Shaping a nanobody against a DUF1801 protein

The target is a DUF1801 domain-containing protein from Bacilli, possibly just one domain of it. Its site combines a helical face with a largely hydrophobic strand.

Target sequence: MENEEVIAFIDNLGADWQVQLAKQLREMVHRTIPSVEERIQYKKPHFLKNGHYAAVISPSKDAIAFMIMNASGD

Starting nanobody (VHH): QVQLVESGGGLVQPGGSLRLSCVDSRSITDNFLANWYRQAPGKERELVAALFRGSLEFYADSVKGRFTISRDNAKNTVYLQMRDLKPEDTAVYYCNLIDVTTGRMSPWGQGTQVTVSS

Predicted complex (target, then binder):
């Protein structure tokens, strides 16, 4: 589900490439994990399925890290 | 940690083509988010392209339609095919791999220089 706080966080990343990659990663998570919920936690976007963490986008100056919990088969 | 090795750069005229390679001693699997970045003198490093499985293929607007990212897991190699090169593409190019099962990013390699001039 869309979350204005997550959208605003991504839109305020410092470089255009960060904004664009983070948006693409967020779209991919929603495409891959139906009915995923999103929120800002620990100053970065977290994605939850049925209350369990499923993915995290971790932006930094040099790169955007990305983690998928239970990545098998996805 | 393992060091990535970029290669394939060189001097080309505008309109030319180059194919960059990035080799990692680790087994590159579908669990890696592959990226190409570039850094021109006096500028910050910027993302050029990213690839994750069949789910994400991203290009910066400045290179869209001209560059193609790909990978060959059997050879532990990520590629960047560059066509219709412009002077603005002049930079050191770096690849970067992120293991999505851990969120860990590879250390940066030395990069490979691409120079586009007449």
């Amino acid at each position: 589900m869309e979350n204005e706080e997550v959208i605003a966080f991504i839109d305020n990343l410092g470089a255009d490439w960060q904004v664009q990659l983070a948006k693409q990663l967020r779209e991919m998570v929603h495409r891959t994990i139906p009915s995923v919920e999103e929120r800002i936690q620990y100053k970065k976007p977290h994605f939850l399925k049925n209350g369990h963490y499923a993915a995290v986008i971790s932006p930094s100056k040099d790169a955007i890290a990305f983690m998928i919990m239970n990545a098998s088969g996805d | 940690q393992v060091q990535l090795v970029e290669s394939g750069g060189g001097l080309v005229q505008p309109g030319g083509s180059l194919r960059l390679s990035c080799v990692d001693s680790r087994s590159i699997t579908d669990n890696f988010l592959a990226n190409w970045y570039r850094q021109a003198p006096g500028k910050e490093r910027e993302l050029v392209a990213a690839l994750f499985r069949g789910s994400l293929e991203f290009y910066a607007d400045s290179v869209k339609g001209r560059f193609t990212i790909s990978r060959d897991n059997a050879k532990n190699t990520v590629y960047l095919q560059m066509r219709d090169l412009k002077p603005e593409d002049t930079a050191v190019y770096y690849c970067n791999l992120i293991d999505v099962t851990t969120g860990r990013m590879s250390p940066w390699g030395q990069g490979t220089q691409v120079t586009v001039s007449s």

All structures and binding outcomes here come from computation, not experiment. Numbering is sequential along each chain, and residues are the nanobody's unless marked as the target's.

Initially, the framework and CDR2 cover the helical face, while CDR3 lies along the strand. Each step is compared with the working design, the best so far.

Problem 1. What does the CDR2 swap Glu57→Leu do?

Solution. It is predicted to be advantageous and is kept. Glutamate has no steady partner, whereas leucine rests against target Met28, plausibly a better match for that nonpolar side chain. Other contacts rearrange: Ser55 leaves target Met28, and Arg45 replaces Leu47 against target Trp17.

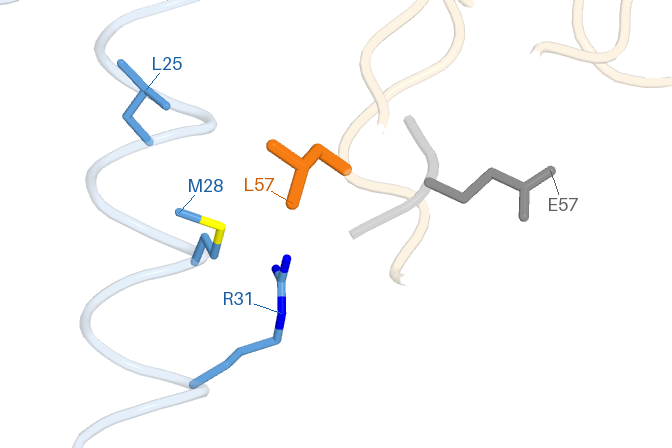
Glu57→Leu near target Leu25, Met28 and Arg31, with the old binder overlaid on the new pose (old side chain gray, new orange, target blue). Each close-up shows one of several predicted models, with close polar atoms joined by dashes; the description keeps to bonds found in a majority of the models.

Problem 2. How does Leu33→Ile in CDR1 fare?

Solution. The swap is predicted to be damaging. Leucine grazes target Leu25 and Phe66. Isoleucine engages the latter more fully, but Arg45 loses target Trp17. Branching near the backbone may alter how the nanobody sits.

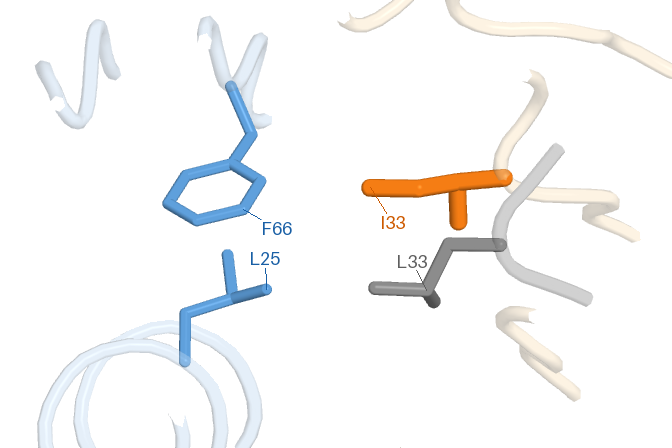
Leu33→Ile beside target Leu25 and Phe66.

Problem 3. What about Leu33→Trp?

Solution. This is predicted to be severely damaging. Leucine's light contacts give way to a complex that cannot be modelled reliably. The indole ring may be too bulky here.

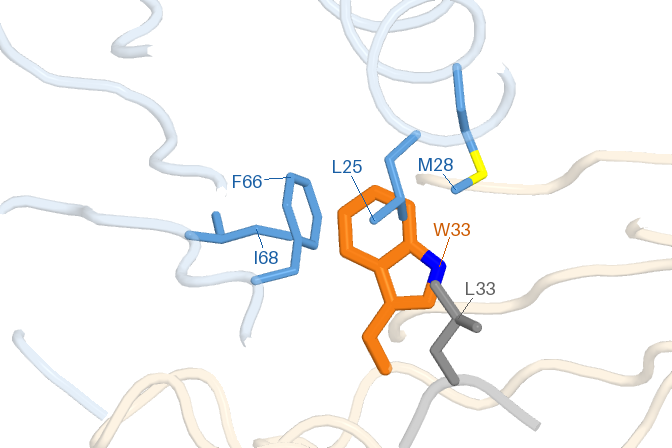
Leu33→Trp with target Leu25, Met28, Phe66 and Ile68.

Problem 4. What follows from Phe32→Gln in CDR1?

Solution. Predicted to be advantageous, it joins the working design. Neither residue holds a steady target contact, so the benefit is presumably indirect. Elsewhere, Glu44 gains a hydrogen bond to the backbone of target Asp16, Thr101 meets target Ala71, and Met105 reaches target Ile64.

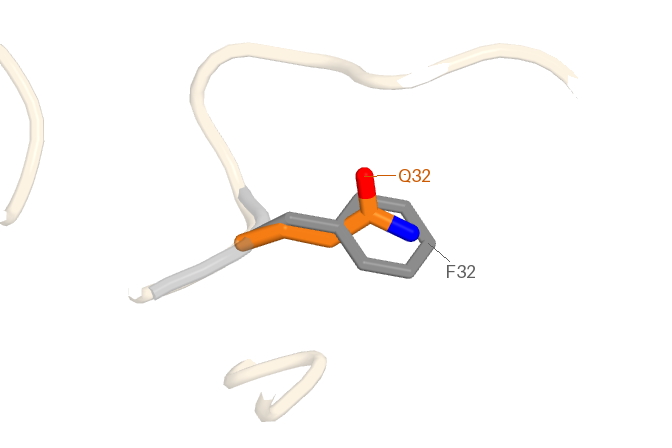
Phe32→Gln, with no target residue near enough to draw.

Problem 5. How does CDR3 respond to Met105→Leu?

Solution. The change is predicted to be strongly damaging. Methionine spans target Trp17, Ala63 and Ile64. Leucine meets only target Ala63 and Ala65, and the nanobody shifts. A shorter, branched chain seems unable to bridge helix and strand.

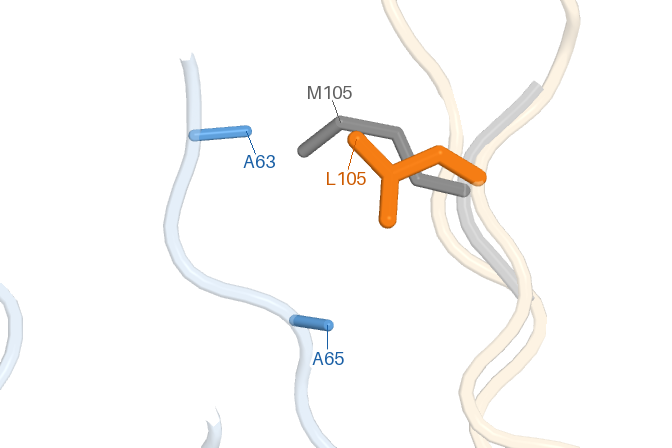
Met105→Leu by target Ala63 and Ala65, with the old binder overlaid on the new pose.

Problem 6. What is the effect of Phe52→Trp in CDR2?

Solution. It is predicted to be tolerated, with no clear gain, so Phe52 stays. Phenylalanine touches target Met28 and Ile68, while tryptophan retains only the methionine. The larger ring apparently fits without adding anything.

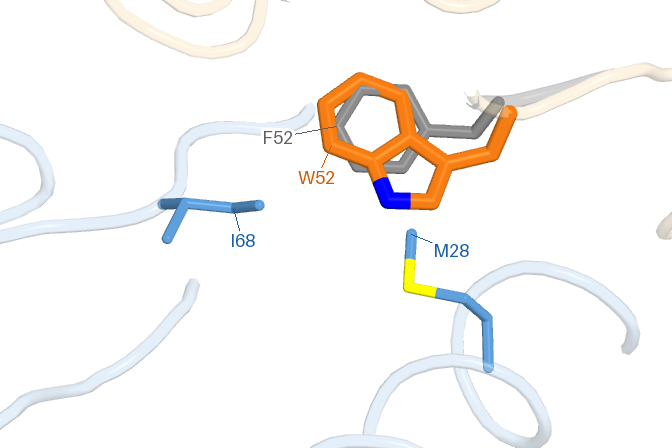
Phe52→Trp beside target Met28 and Ile68.

Problem 7. What happens with Ile98→Val and Gly103→Trp together in CDR3?

Solution. The pair is predicted to be severely damaging. Beforehand, Ile98 lies against target Phe66, and Gly103 shares a backbone hydrogen bond with that residue. Afterwards, no dependable binding arrangement emerges. Tryptophan may crowd the strand, but this step cannot separate the swaps.

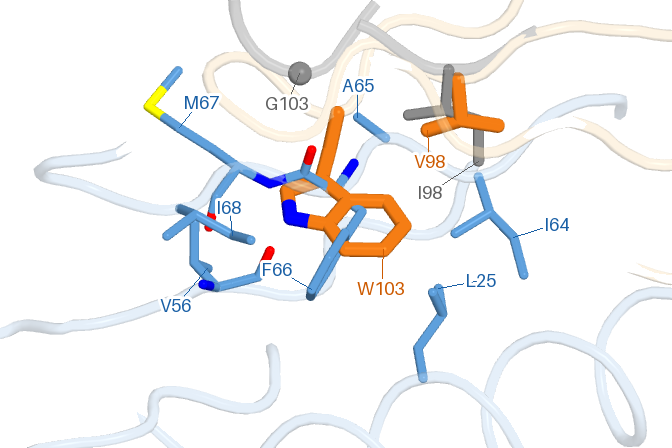
Ile98→Val and Gly103→Trp overlaid on the earlier pose, near target residues including Ile64 through Ile68.

Problem 8. How does Phe52→Tyr fare alongside Asp99→Gly in CDR3?

Solution. Together they are predicted to be highly damaging. Phe52 contacts target Met28 and Ile68, and Asp99 skims target Phe66, but the variant cannot be placed with confidence. A buried hydroxyl or a more flexible loop could be responsible.

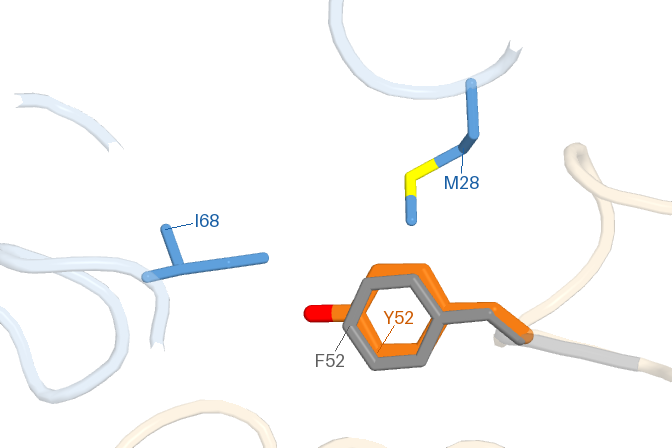
Phe52→Tyr overlaid on the earlier pose, near target Met28 and Ile68.

Problem 9. What does Gly103→Ser do alone?

Solution. It is predicted to be severely damaging. Glycine bonds to the backbone of target Phe66, whereas serine leaves the binding mode unresolved. This close approach may require glycine's tiny size or unusual backbone angles, which would also fit step 7.

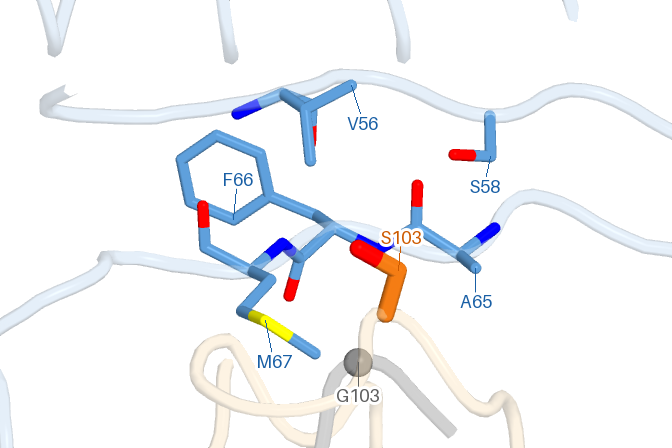
Gly103→Ser overlaid on the earlier pose, near target Val56, Ser58, Ala65, Phe66 and Met67.

Problem 10. What comes of Leu33→Gln in CDR1?

Solution. The predicted effect is very damaging. Leucine lightly touches target Leu25, and glutamine yields no trustworthy pose. An amide probably suits this oily patch poorly. With isoleucine and tryptophan, the result suggests that both shape and hydrophobicity matter.

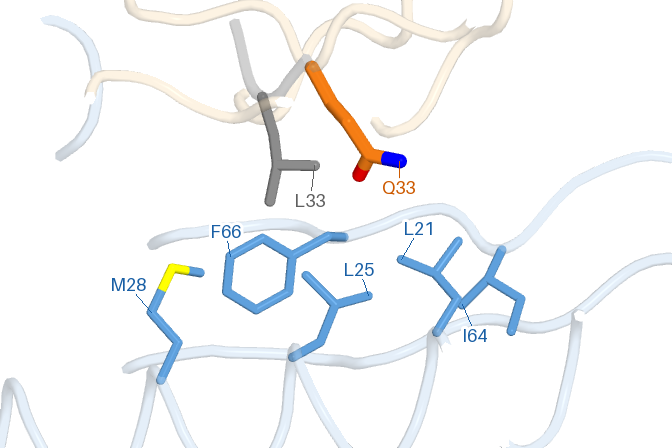
Leu33→Gln among target Leu21, Leu25, Met28, Ile64 and Phe66.

Problem 11. How does Asn31→Val in CDR1 turn out?

Solution. It is predicted to be strongly damaging. Asparagine brushes target Ala71, while valine finds no lasting partner. Framework contacts with target Asp16, Trp17 and Gln20 also disappear. The small local loss hardly explains so large an effect.

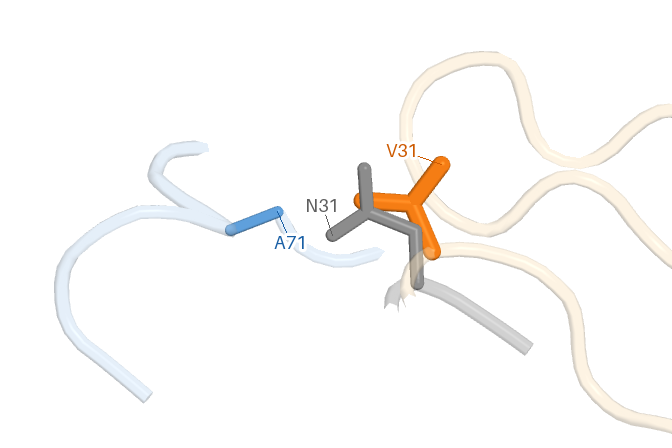
Asn31→Val near target Ala71.

Problem 12. And the neighbouring swap, Gln32→Tyr?

Solution. Tyrosine is predicted to be damaging. Neither side chain steadily contacts the target, though Thr101 loses target Ala71. Glutamine outperforms both aromatic residues here, perhaps because an exposed position favors a flexible polar group.

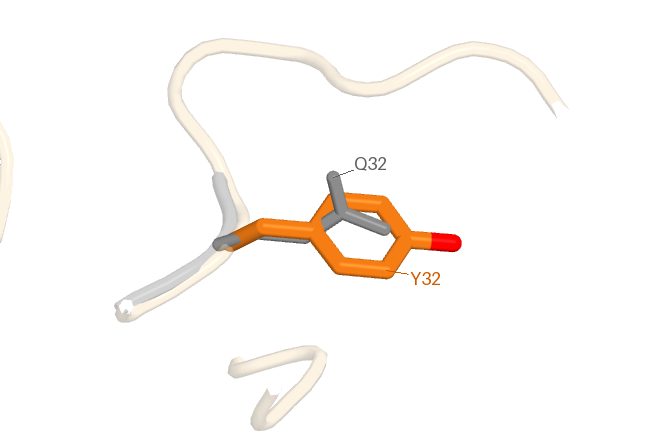
Gln32→Tyr, with no target residue within drawing range.

Problem 13. What do Ala50→Val and Arg53→Gly do together in CDR2?

Solution. They are predicted to be advantageous, and both carry forward. Valine just reaches target Leu21, where alanine has no steady contact, and glycine gives up arginine's faint touch on target Ala71. Leu33 now settles against target Leu25 and Phe66, although Glu44 loses its hydrogen bond. Closer hydrophobic packing may explain the gain, but neither swap can be credited alone.

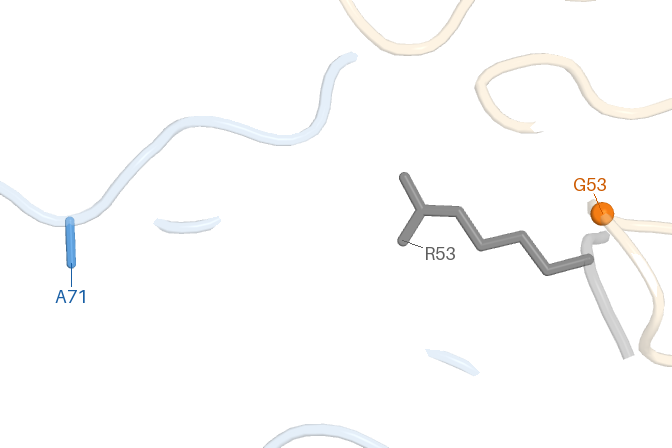
Arg53→Gly near target Ala71.

Problem 14. What results from pairing Leu57→Thr with Met105→Gln?

Solution. This combination is predicted to be heavily damaging. Threonine gives up target Met28 and only grazes target Arg31. Glutamine keeps target Ala63 and hydrogen-bonds to the backbone of target Ile64, but loses target Trp17. The new bond apparently cannot repay the lost nonpolar packing.

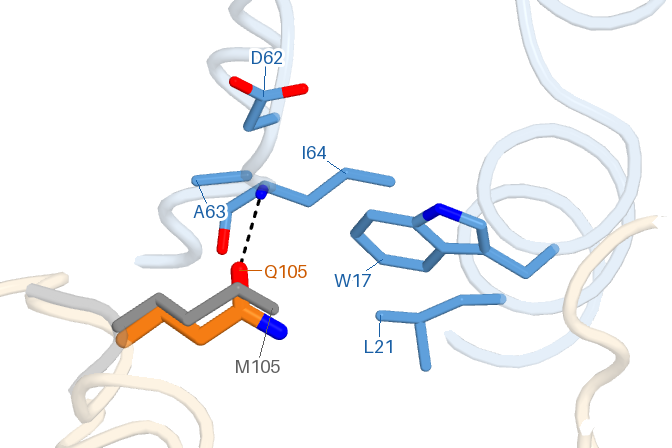
Met105→Gln with target Trp17, Leu21, Asp62, Ala63 and Ile64.

Problem 15. How does Met105→Leu behave now that the working design carries Val50 and Gly53?

Solution. Again it is predicted to be strongly damaging. Leucine keeps target Ile64 but trades target Trp17 and Ala63 for Ala65, and Gly103 loses its bond to target Phe66. Every replacement tried for Met105 drops its tryptophan contact, suggesting that methionine's reach matters.

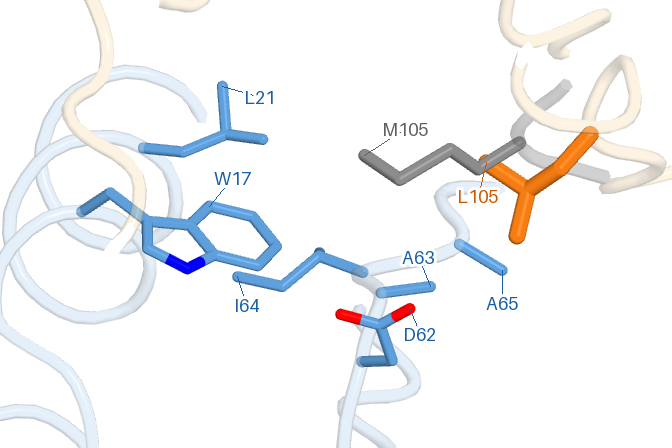
Met105→Leu with target Trp17, Leu21 and Asp62 through Ala65.

Problem 16. What does Val100→Leu do in CDR3?

Solution. A large, damaging effect is predicted. Leucine preserves valine's contact with target Phe66 and backbone bond to target Ile68, yet neither it nor Phe52 now packs against that isoleucine. The longer chain may disturb a snug cluster.

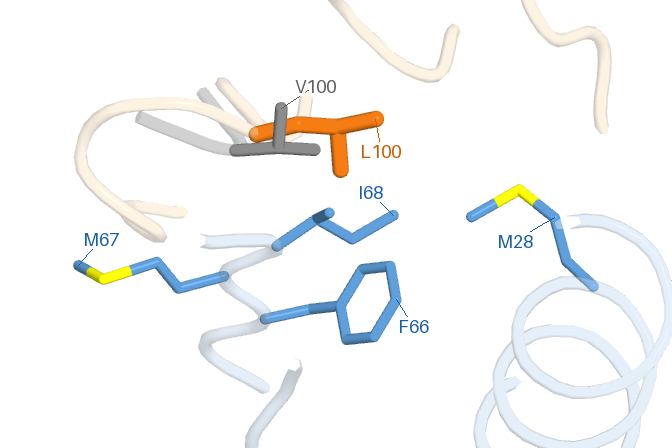
Val100→Leu beside target Met28, Phe66, Met67 and Ile68.

Problem 17. What does Leu57→Thr do by itself?

Solution. It is predicted to be damaging, though less so than the pair in step 14. Position 57 loses target Met28, and Phe58 loses target Gln20. Leu33 picks up the methionine, apparently without compensating. As with glutamate, a polar residue seems a poorer partner here.

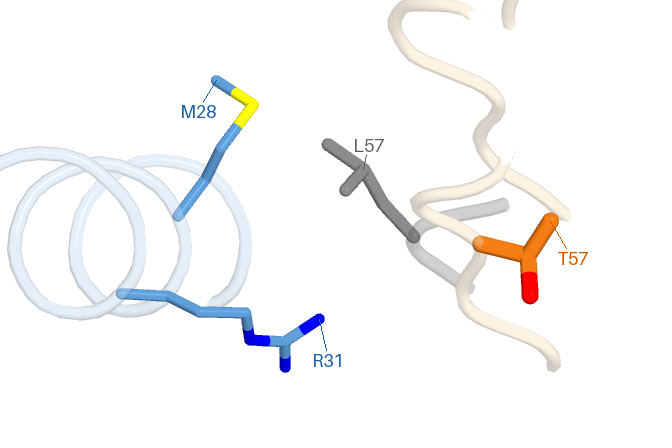
Leu57→Thr near target Met28 and Arg31.

The best design carries Phe32→Gln, Ala50→Val, Arg53→Gly and Glu57→Leu. It is predicted to bind far better than the starting nanobody, with a confidently modelled interface.

Final sequence: QVQLVESGGGLVQPGGSLRLSCVDSRSITDNQLANWYRQAPGKERELVAVLFGGSLLFYADSVKGRFTISRDNAKNTVYLQMRDLKPEDTAVYYCNLIDVTTGRMSPWGQGTQVTVSS

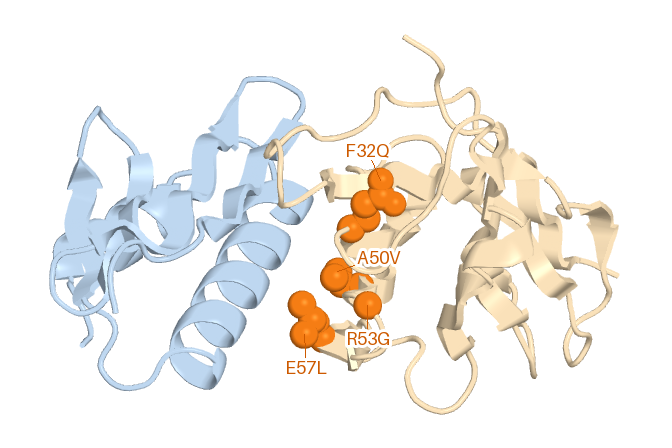
The final complex, with the target pale blue, the nanobody pale orange and the changed side chains as orange spheres.

Against this target, the predictions favor closely fitted hydrophobic side chains together with backbone pairing. Along the strand, Ile98 and Val100 cover target Phe66, Val100 and Gly103 supply backbone hydrogen bonds, and long, flexible Met105 bridges to target Trp17. Framework Tyr37, Arg45 and Trp108 also surround that tryptophan, while Leu47 and Phe58 lie along the helix.

Around target Leu25 and Met28, the models prefer leucine at nanobody positions 33 and 57 and phenylalanine or tryptophan at 52. They also favor polar Asn31 and Gln32, and Val50 together with Gly53. They disfavor polar replacements at 33 or 57, aromatics at 32, and added side chains at 103. Even conservative hydrophobic swaps at 33, 100 and 105 are predicted to weaken binding.